# Shaping a minibinder against an iron-molybdenum cofactor biosynthesis domain

An arginine reaches out from a loop of the target, placing a positive charge beside a site made of helix ends, loops and nonpolar side chains. The target is a bacterial dinitrogenase iron-molybdenum cofactor biosynthesis domain-containing protein, and its designed partner is a helical minibinder of 70 residues.

Target sequence: MKVAITSKGKTINAEIETRFSRCPFFVIVDTETGDSQAFENPGAPAKDAACMNTVKFLTDRGVKVVITGNVGHNAFVTIQDTPIRIYLGAKGTVRDALEDFEKRKLSRAKEPSVGFMEGLRKK

Starting binder: MTEAERRERRRLFRRHLRQLLRVMDAMDEPDGERIMRANLQNPDLRRMYRVYRRNGREMVRIAREMMRQQ

Folding the sequences together gives this model.
Amino acid sequence: MKVAITSKGKTINAEIETRFSRCPFFVIVDTETGDSQAFENPGAPAKDAACMNTVKFLTDRGVKVVITGNVGHNAFVTIQDTPIRIYLGAKGTVRDALEDFEKRKLSRAKEPSVGFMEGLRKK
Amino acid sequence: MTEAERRERRRLFRRHLRQLLRVMDAMDEPDGERIMRANLQNPDLRRMYRVYRRNGREMVRIAREMMRQQ
């Protein structure tokens, strides 16, 4: 299966990027072959619909798993009805995050997180 | 309603939907509060944003369909 990791650079030794929607790169690993390839995220520079463009890019490439640091409400809602499962809490390098995923050390995102909405409502 | 009126309503809806998509992105961004407050001064956009809050899956589905038709 194809696993995408949010990354600050183009290799498995790059530091992970904790942001999802506007991460600069995805490193996509095929877990059956071990092959990896880095891609620039088309959502990163987007003026609007960054998250939707990011998710479309991933679904078009057959990604089934995303490994990242955190997701907000919009990212969760946007990915919810796609085949993609998101795992959170990635840290260190892309390689470290992939190892943590394979060892089942990362938590799957299962619900929208509370976002800016709570603060705006109280003001 | 005339064809011209229908075309104008579709144009306005698309414009507001693009602005909503920017607000939705801003929810997940560190400086997003400023962008959200500026855009949500528009009452039509505020109404669309409330619909998104109530049923985000449906709003995303509609936005995807609009993007596919471009």
């Amino acid at each position: 299966m194809k696993v995408a990791i949010t990354s600050k650079g183009k290799t498995i030794n790059a530091e992970i990027e904790t942001r999802f929607s506007r991460c600069p790169f995805f490193v996509i690993v095929d877990t059956e072959t071990g092959d990896s390839q880095a891609f620039e995220n088309p959502g990163a520079p987007a003026k609007d619909a960054a998250c939707m463009n990011t998710v479309k890019f991933l679904t078009d490439r057959g990604v089934k798993v995303v490994i990242t640091g955190n997701v907000g409400h919009n990212a969760f809602v946007t990915i919810q009805d796609t085949p993609i499962r998101i795992y959170l809490g990635a840290k260190g390098t892309v390689r470290d995050a992939l190892e943590d995923f394979e060892k089942r050390k990362l938590s799957r995102a299962k619900e929208p997180s509370v976002g800016f909405m709570e603060g705006l409502r109280k003001k | 309603m005339t064809e011209a009126e229908r075309r104008e309503r579709r144009r306005l809806f698309r414009r507001h939907l693009r602005q909503l998509l920017r607000v939705m992105d801003a929810m997940d961004e560190p400086d997003g509060e400023r962008i959200m407050r500026a855009n949500l001064q528009n009452p039509d956009l505020r109404r669309m944003y409330r619909v998104y809050r109530r049923n985000g899956r449906e709003m995303v589905r509609i936005a995807r369909e609009m993007m596919r038709q471009q």

Every structure and outcome here is computed, and none is measured in an experiment.

At the start, binder helix 1 lies across target R22, A49 to C51 and G72 to A75. Helix 2 meets target F116, helix 3 meets H73 and N74, and helix 4 runs past M52, T78 and D81. Each mutant is made from the running best and compared with it, beginning with the starting binder.

## Along helix 1

Problem: What follows from L20->M, which exchanges one nonpolar side chain for another in binder helix 1?

Solution: The change is predicted to be neutral and is not kept. Neither leucine nor methionine has a lasting contact with the target, so the interface probably has little to respond to.

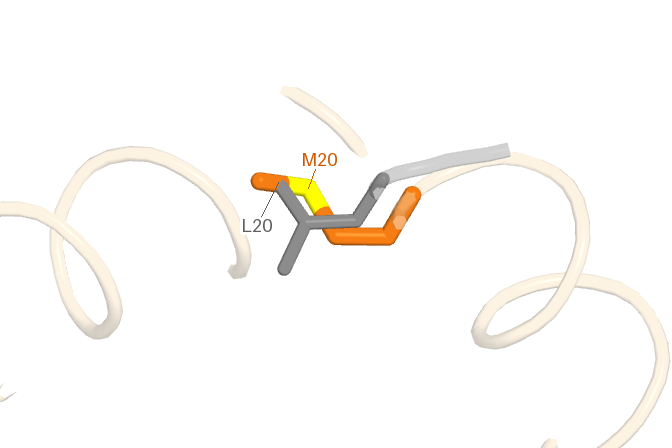
Binder L20->M, with the old side chain gray and the new one orange; target residues, blue in these close-ups, are too distant to appear here. Each close-up shows one of several predicted models, with close polar atoms joined by dashes; only those that persist from model to model count as bonds in the text.

Problem: How does the binder fare with M27->K, near the end of helix 1?

Solution: It suffers a large predicted loss, so M27 stays. Lysine rests against target H73 as methionine does, but neighbouring binder D28 loses its hydrogen bonds to the backbone of target H73 and N74, along with its packing against N74. The new positive charge may draw that aspartate out of position.

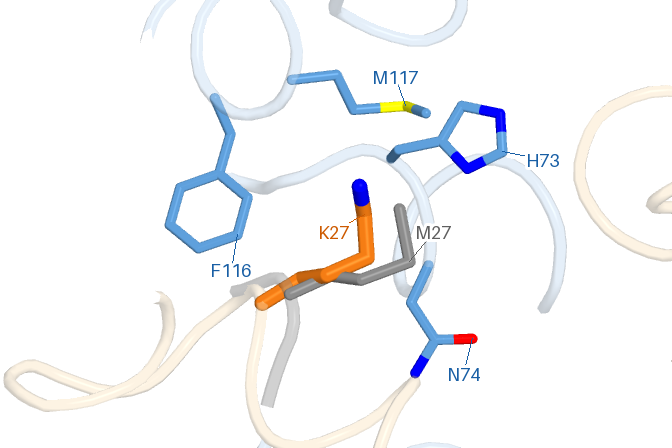
Binder M27->K beside target H73, N74, F116 and M117.

## Helices 2 and 3

Problem: What happens when E33->F and M36->R are made together in binder helix 2?

Solution: The pair is predicted to be strongly deleterious and is dropped. Both original residues lie against target F116, whereas the mutant cannot be placed reliably on the target. Replacing a nonpolar methionine with a charged group could be costly, but the two effects cannot be separated here.

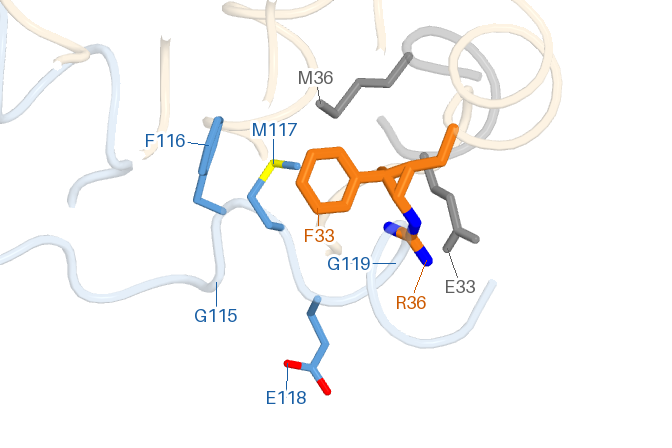
Binder E33->F and M36->R with the target stretch from G115 to G119.

Problem: What does the aromatic change M36->Y do in the same helix?

Solution: The result is a large predicted loss, and methionine is retained. Tyrosine contacts target M117 in place of F116, and binder Y52 loses its hydrogen bond to target N74. A rigid ring may fit poorly where a flexible chain can adapt, disturbing the interface nearby.

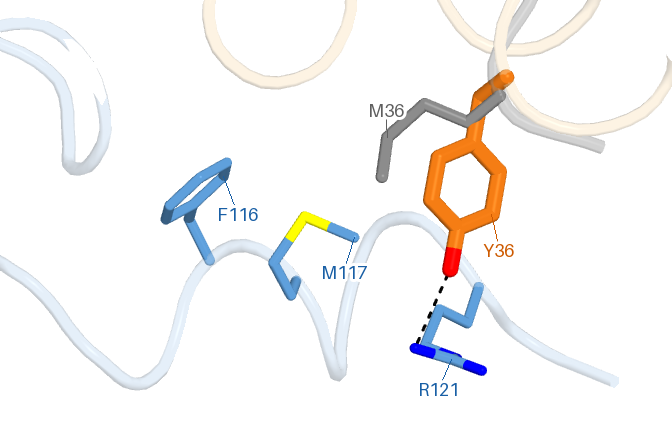
Binder M36->Y near target F116, M117 and R121.

Problem: How does a mutant combining R37->A in helix 2 with Y52->F in helix 3 compare?

Solution: It is predicted to be deleterious, and neither change is kept. Binder R37 only grazes target L120, and alanine has no stable contact. Phenylalanine preserves the packing of Y52 against target H73 but lacks the hydroxyl that bonds to N74. That missing bond is a plausible cause, though R37->A may contribute.

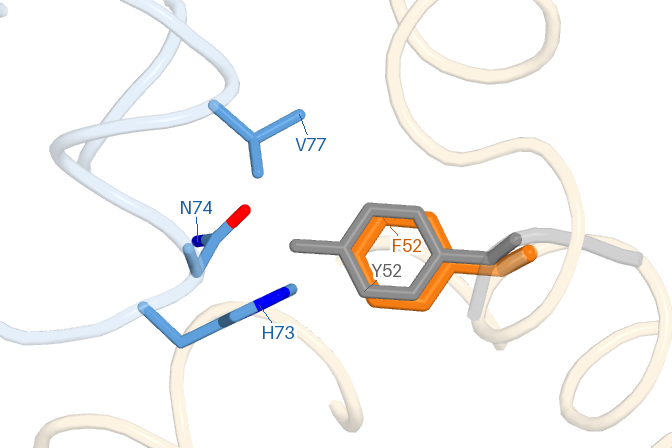
Binder Y52->F with target H73, N74 and V77.

## Helix 1 and the target surface around A49

Problem: The binder has an R22 of its own, in helix 1. What is the effect of R22->N?

Solution: A large predicted loss follows, so arginine remains. It only brushes target K47 and D48, yet with asparagine the complex has no dependable arrangement. Attraction to D48 or arginine's greater preference for helices might matter, but such light contacts do not explain the size of the effect.

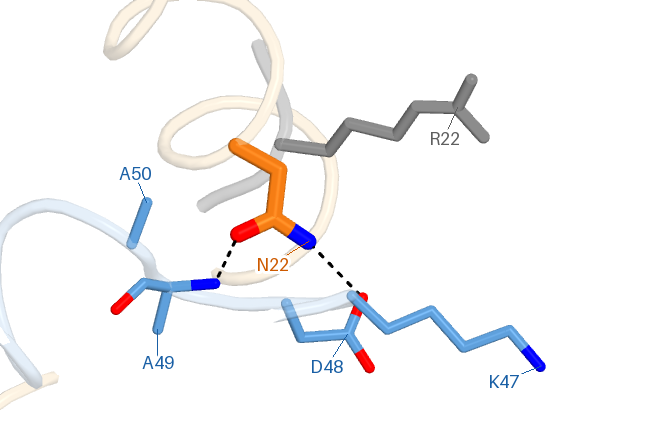
Binder R22->N near target K47, D48, A49 and A50.

Problem: What comes of R9->A, which removes an arginine earlier in helix 1?

Solution: This is a predicted gain, and the mutant becomes the running best. Neither residue holds a contact with the target. Elsewhere, binder R18 now meets target D48, binder V60 meets target V77, and binder R61 forms a salt bridge with target D81, while binder M24 stops packing against target N74. The effect seems indirect, perhaps arising because alanine favors a helix and eases repulsion in an arginine-rich stretch.

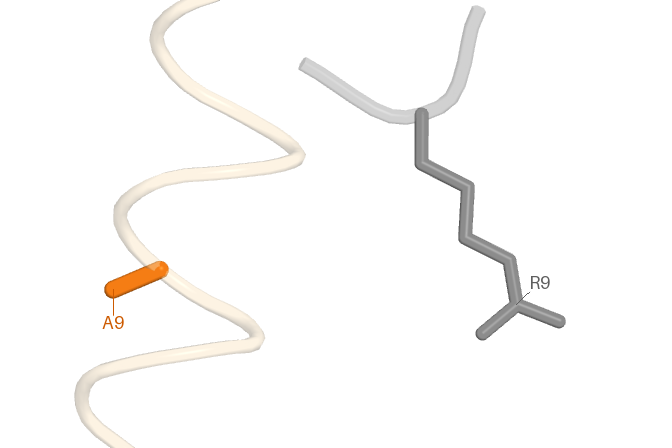
Binder R9->A, with the old binder overlaid on the new pose and no target residue near enough to show.

Problem: D25->E lengthens an acidic side chain in helix 1 by one carbon. How does the design respond?

Solution: The change is predicted to be strongly deleterious and is discarded. Binder D25 forms a salt bridge with target R22 and hydrogen bonds to the backbone of A49, A50 and C51, where a target helix begins. Glutamate still lies against A49 and A50 and bonds to C51, but loses the salt bridge and the other backbone bonds. Binder M24 also loses its backbone bond to target N74, and binder E29 its packing against target R22.

New hydrogen bonds, from E25 to target N74 and from binder R57 to target Q80, apparently cannot compensate. The first turn of a helix exposes backbone NH groups that welcome a carboxylate, and aspartate seems to have just the reach for these.

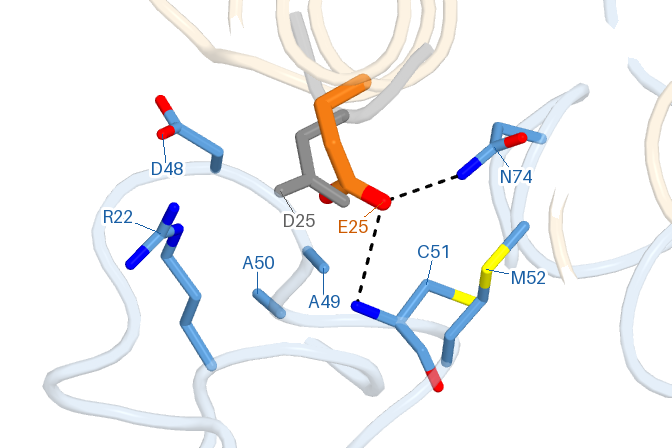
Binder D25->E among target R22, D48 to M52 and N74.

Problem: What about an aromatic residue at that position, D25->Y?

Solution: This too gives a large predicted loss, and D25 stays. No trustworthy placement emerges for the mutant. Tyrosine is bulky and uncharged, so it probably cannot reproduce aspartate's pairing with target R22 or its fit against the backbone.

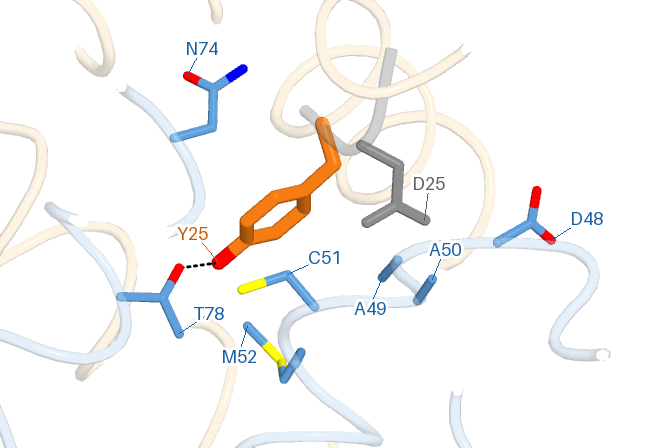
Binder D25->Y with target D48 to M52, N74 and T78.

## The edge near the target's C-terminus

Problem: How does R53->K, a swap between basic residues in binder helix 3, turn out?

Solution: It is predicted to be neutral, leaving the running best as it is. Arginine touches target M117 but sits near the like charge of target R121, while lysine has no persistent contact. Lost packing and relieved repulsion may cancel, or both may be minor.

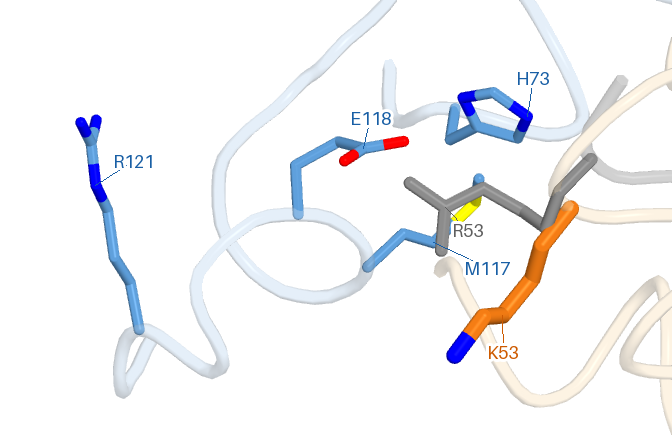
Binder R53->K near target H73, M117, E118 and R121.

Problem: What does reversing a charge in helix 2 with E33->R do?

Solution: There is no appreciable predicted gain or loss, and E33 is retained. Glutamate lies against target F116 and L120 in the running best, and arginine gives up that contact. This packing therefore appears dispensable, which hints that M36->R is the costlier half of the earlier pair, although E33->F is untested alone.

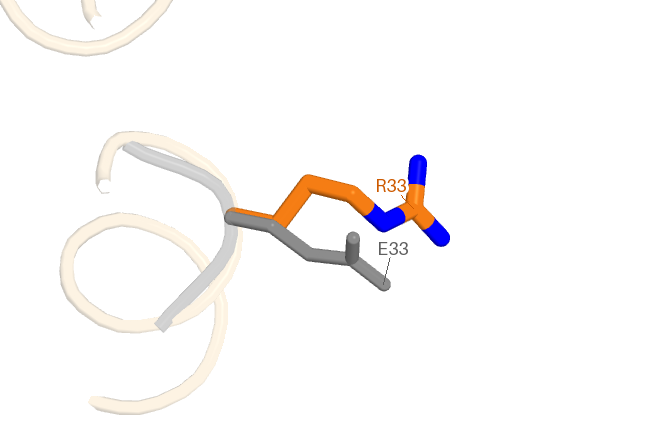
Binder E33->R, with the old binder superimposed on the new pose and no target residue within drawing range.

## Helix 4

Problem: What is the outcome of A63->Q, which puts a longer, polar side chain into binder helix 4?

Solution: The mutant shows a large predicted loss and is set aside. Both residues contact target M52, but with glutamine, binder R18 no longer rests against target D48. Alanine may let the helix sit close to the nonpolar methionine, where a larger amide shifts the binder.

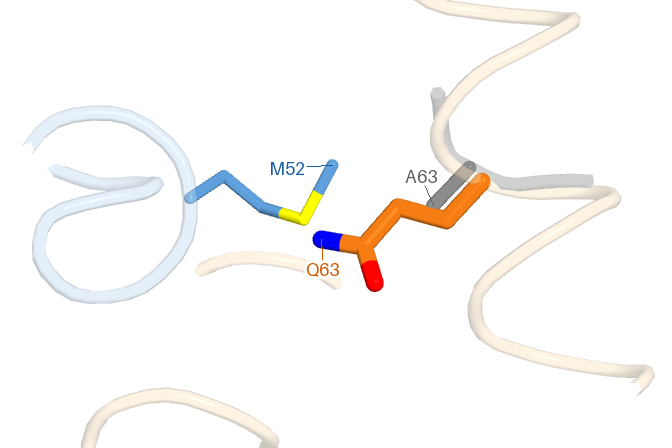
Binder A63->Q against target M52.

Problem: And G56->D, which adds an acidic side chain near the start of helix 4?

Solution: The change is predicted to be beneficial and joins R9->A in the running best. Glycine scarcely reaches target V77, whereas aspartate packs against it and hydrogen bonds to target H73. Binder R57 also gains contact with V77, and binder M24 trades its backbone bond to target N74 for packing. Contacts of binder M27 with target H73 and binder R64 with target M52 disappear. Filling the space with a polar partner for histidine plausibly outweighs those losses.

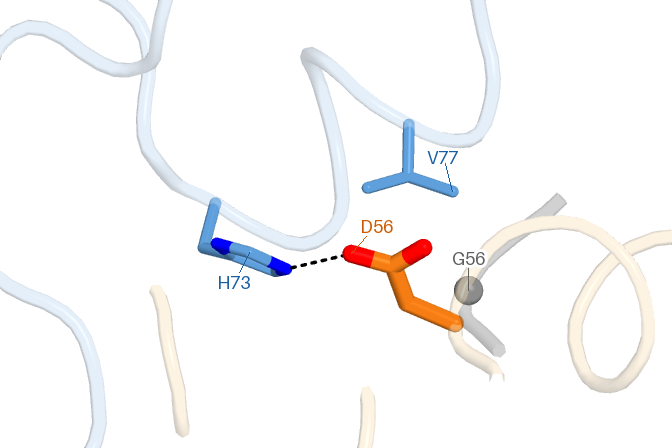
Binder G56->D beside target H73 and V77.

## Helix 1, its loop and the surrounding contacts

Problem: How does M24->E, which adds an acidic side chain to helix 1, compare with the running best?

Solution: It brings a large predicted loss, so M24 remains. Methionine lies against target N74, and the glutamate mutant has no reliable position on the target. A likely difficulty is partly burying a charge close to binder D25 and D28, which are already negative.

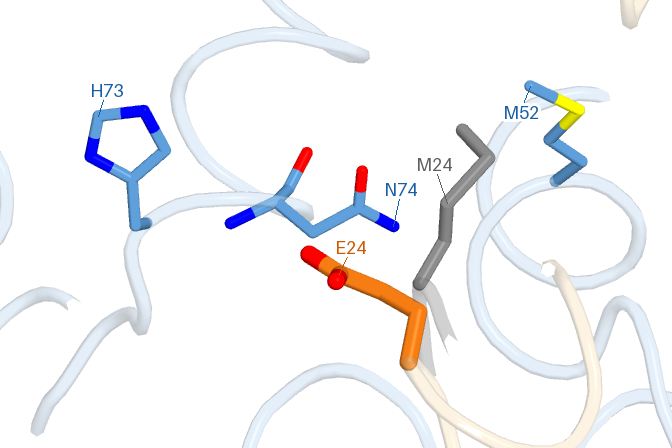
Binder M24->E, overlaid on the earlier design's pose, with target M52, H73 and N74.

Problem: What happens when L20->M in helix 1 is paired with P30->A in the following loop?

Solution: Together they give a predicted gain, and both are carried forward. Neither position engages the target steadily before or after, and binder Y49 loses its contact with target M117, so contacts do not explain the result. Removing proline may relax the loop. L20->M alone is neutral in the starting binder, which points toward P30->A, but no mutant isolates that change.

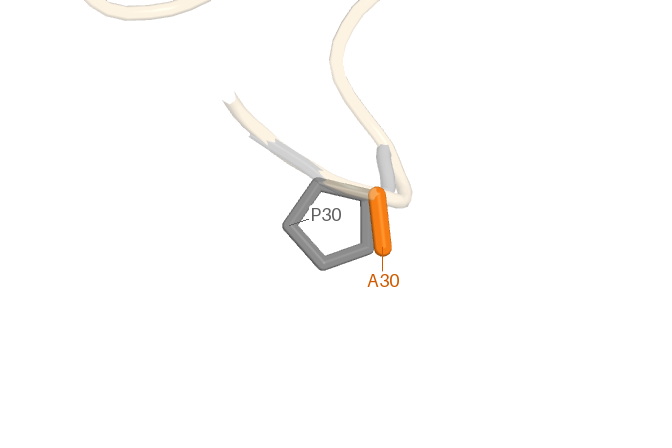
Binder P30->A, with no target residue close enough to appear.

Problem: What follows from D28->H at the end of binder helix 1?

Solution: Histidine is predicted to be strongly deleterious and is not adopted. Aspartate nestles against target G72 and N74 and hydrogen bonds to the backbone of H73, N74 and A75, the start of another target helix. The mutant's placement is uncertain, probably because a larger, mostly neutral ring cannot cap that helix as a carboxylate does.

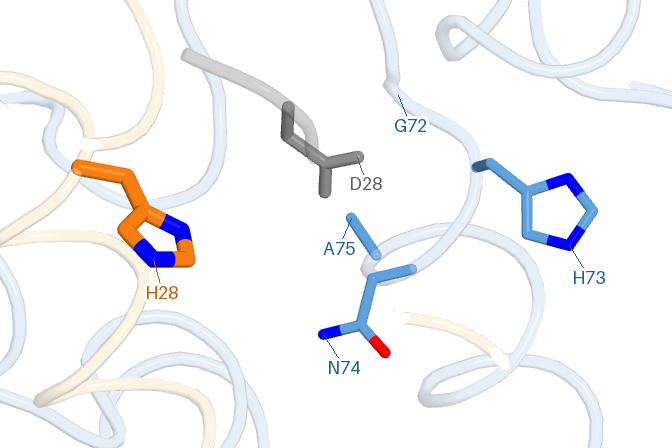
Binder D28->H, set onto the earlier design's pose, with target G72, H73, N74 and A75.

Problem: How does D25->E fare in helix 1 now that the binder also carries M20, A30 and D56?

Solution: Again the predicted loss is large, and aspartate stays. D25 still pairs with target R22 and the backbone of A49 to C51, and this time glutamate yields no convincing arrangement of the complex. The same outcome in two backgrounds suggests that charge is insufficient without a suitable length.

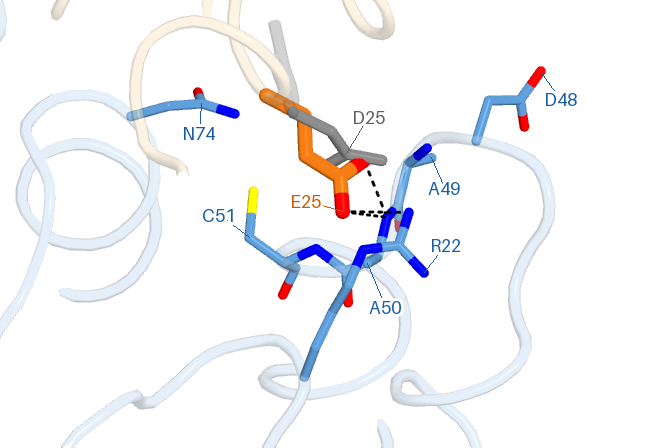
Binder D25->E with target R22, D48 to C51 and N74.

Problem: What results from Y52->D in helix 3 together with M67->P in helix 4?

Solution: The combination is predicted to be strongly deleterious and is rejected. Binder Y52 lies against target H73 and bonds to N74, while binder M67 covers target A49 and M52. The mutant cannot be positioned with confidence. Aspartate lacks tyrosine's ring and reach, and proline tends to break helices, so either or both could be responsible.

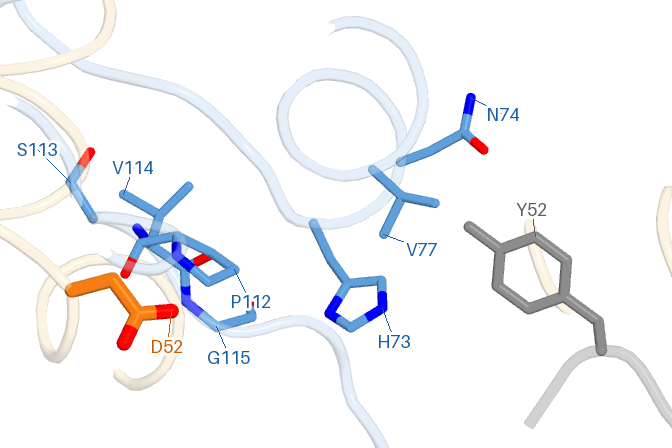
Binder Y52->D, overlaid on the earlier design's pose, with target H73, N74, V77 and P112 to G115.

## The whole interface

The best design overall carries R9->A, L20->M, P30->A and G56->D. It shows a large predicted gain over the start, and its interface is modelled with confidence.

Final binder: MTEAERREARRLFRRHLRQMLRVMDAMDEADGERIMRANLQNPDLRRMYRVYRRNDREMVRIAREMMRQQ

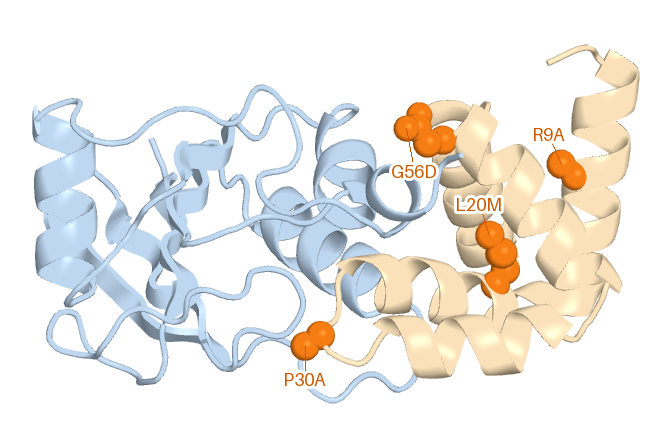
The final complex, with the target pale blue, the binder pale orange and the side chains that differ from the start as orange spheres.

The predictions favor a binder that meets the starts of two target helices with aspartates: D25 at target A49 to C51, within reach of target R22, and D28 at target H73 to A75. Around target H73 and N74, they favor nonpolar M24, uncharged M27, the ring and hydroxyl of Y52, and a short hydrogen-bonding side chain, D56. Binder L21, V60, A63 and M67 form a nonpolar patch over target M52, and flexible M36 lies against target M117. Salt bridges border these contacts, joining binder R18 to target D48, binder E29 to target R22, and binder R57 and R61 to target D81.

On the binder, the predictions disfavor larger replacements for D25 or D28, glutamate at 24, lysine at 27, tyrosine at 36, glutamine at 63 and asparagine at 22. Replacing Y52 also looks risky, though it is only tested alongside other changes. Positions 33 and 53 tolerate the basic residues tried, and positions away from the target deserve attention, since changes there can improve predicted binding without making a contact themselves.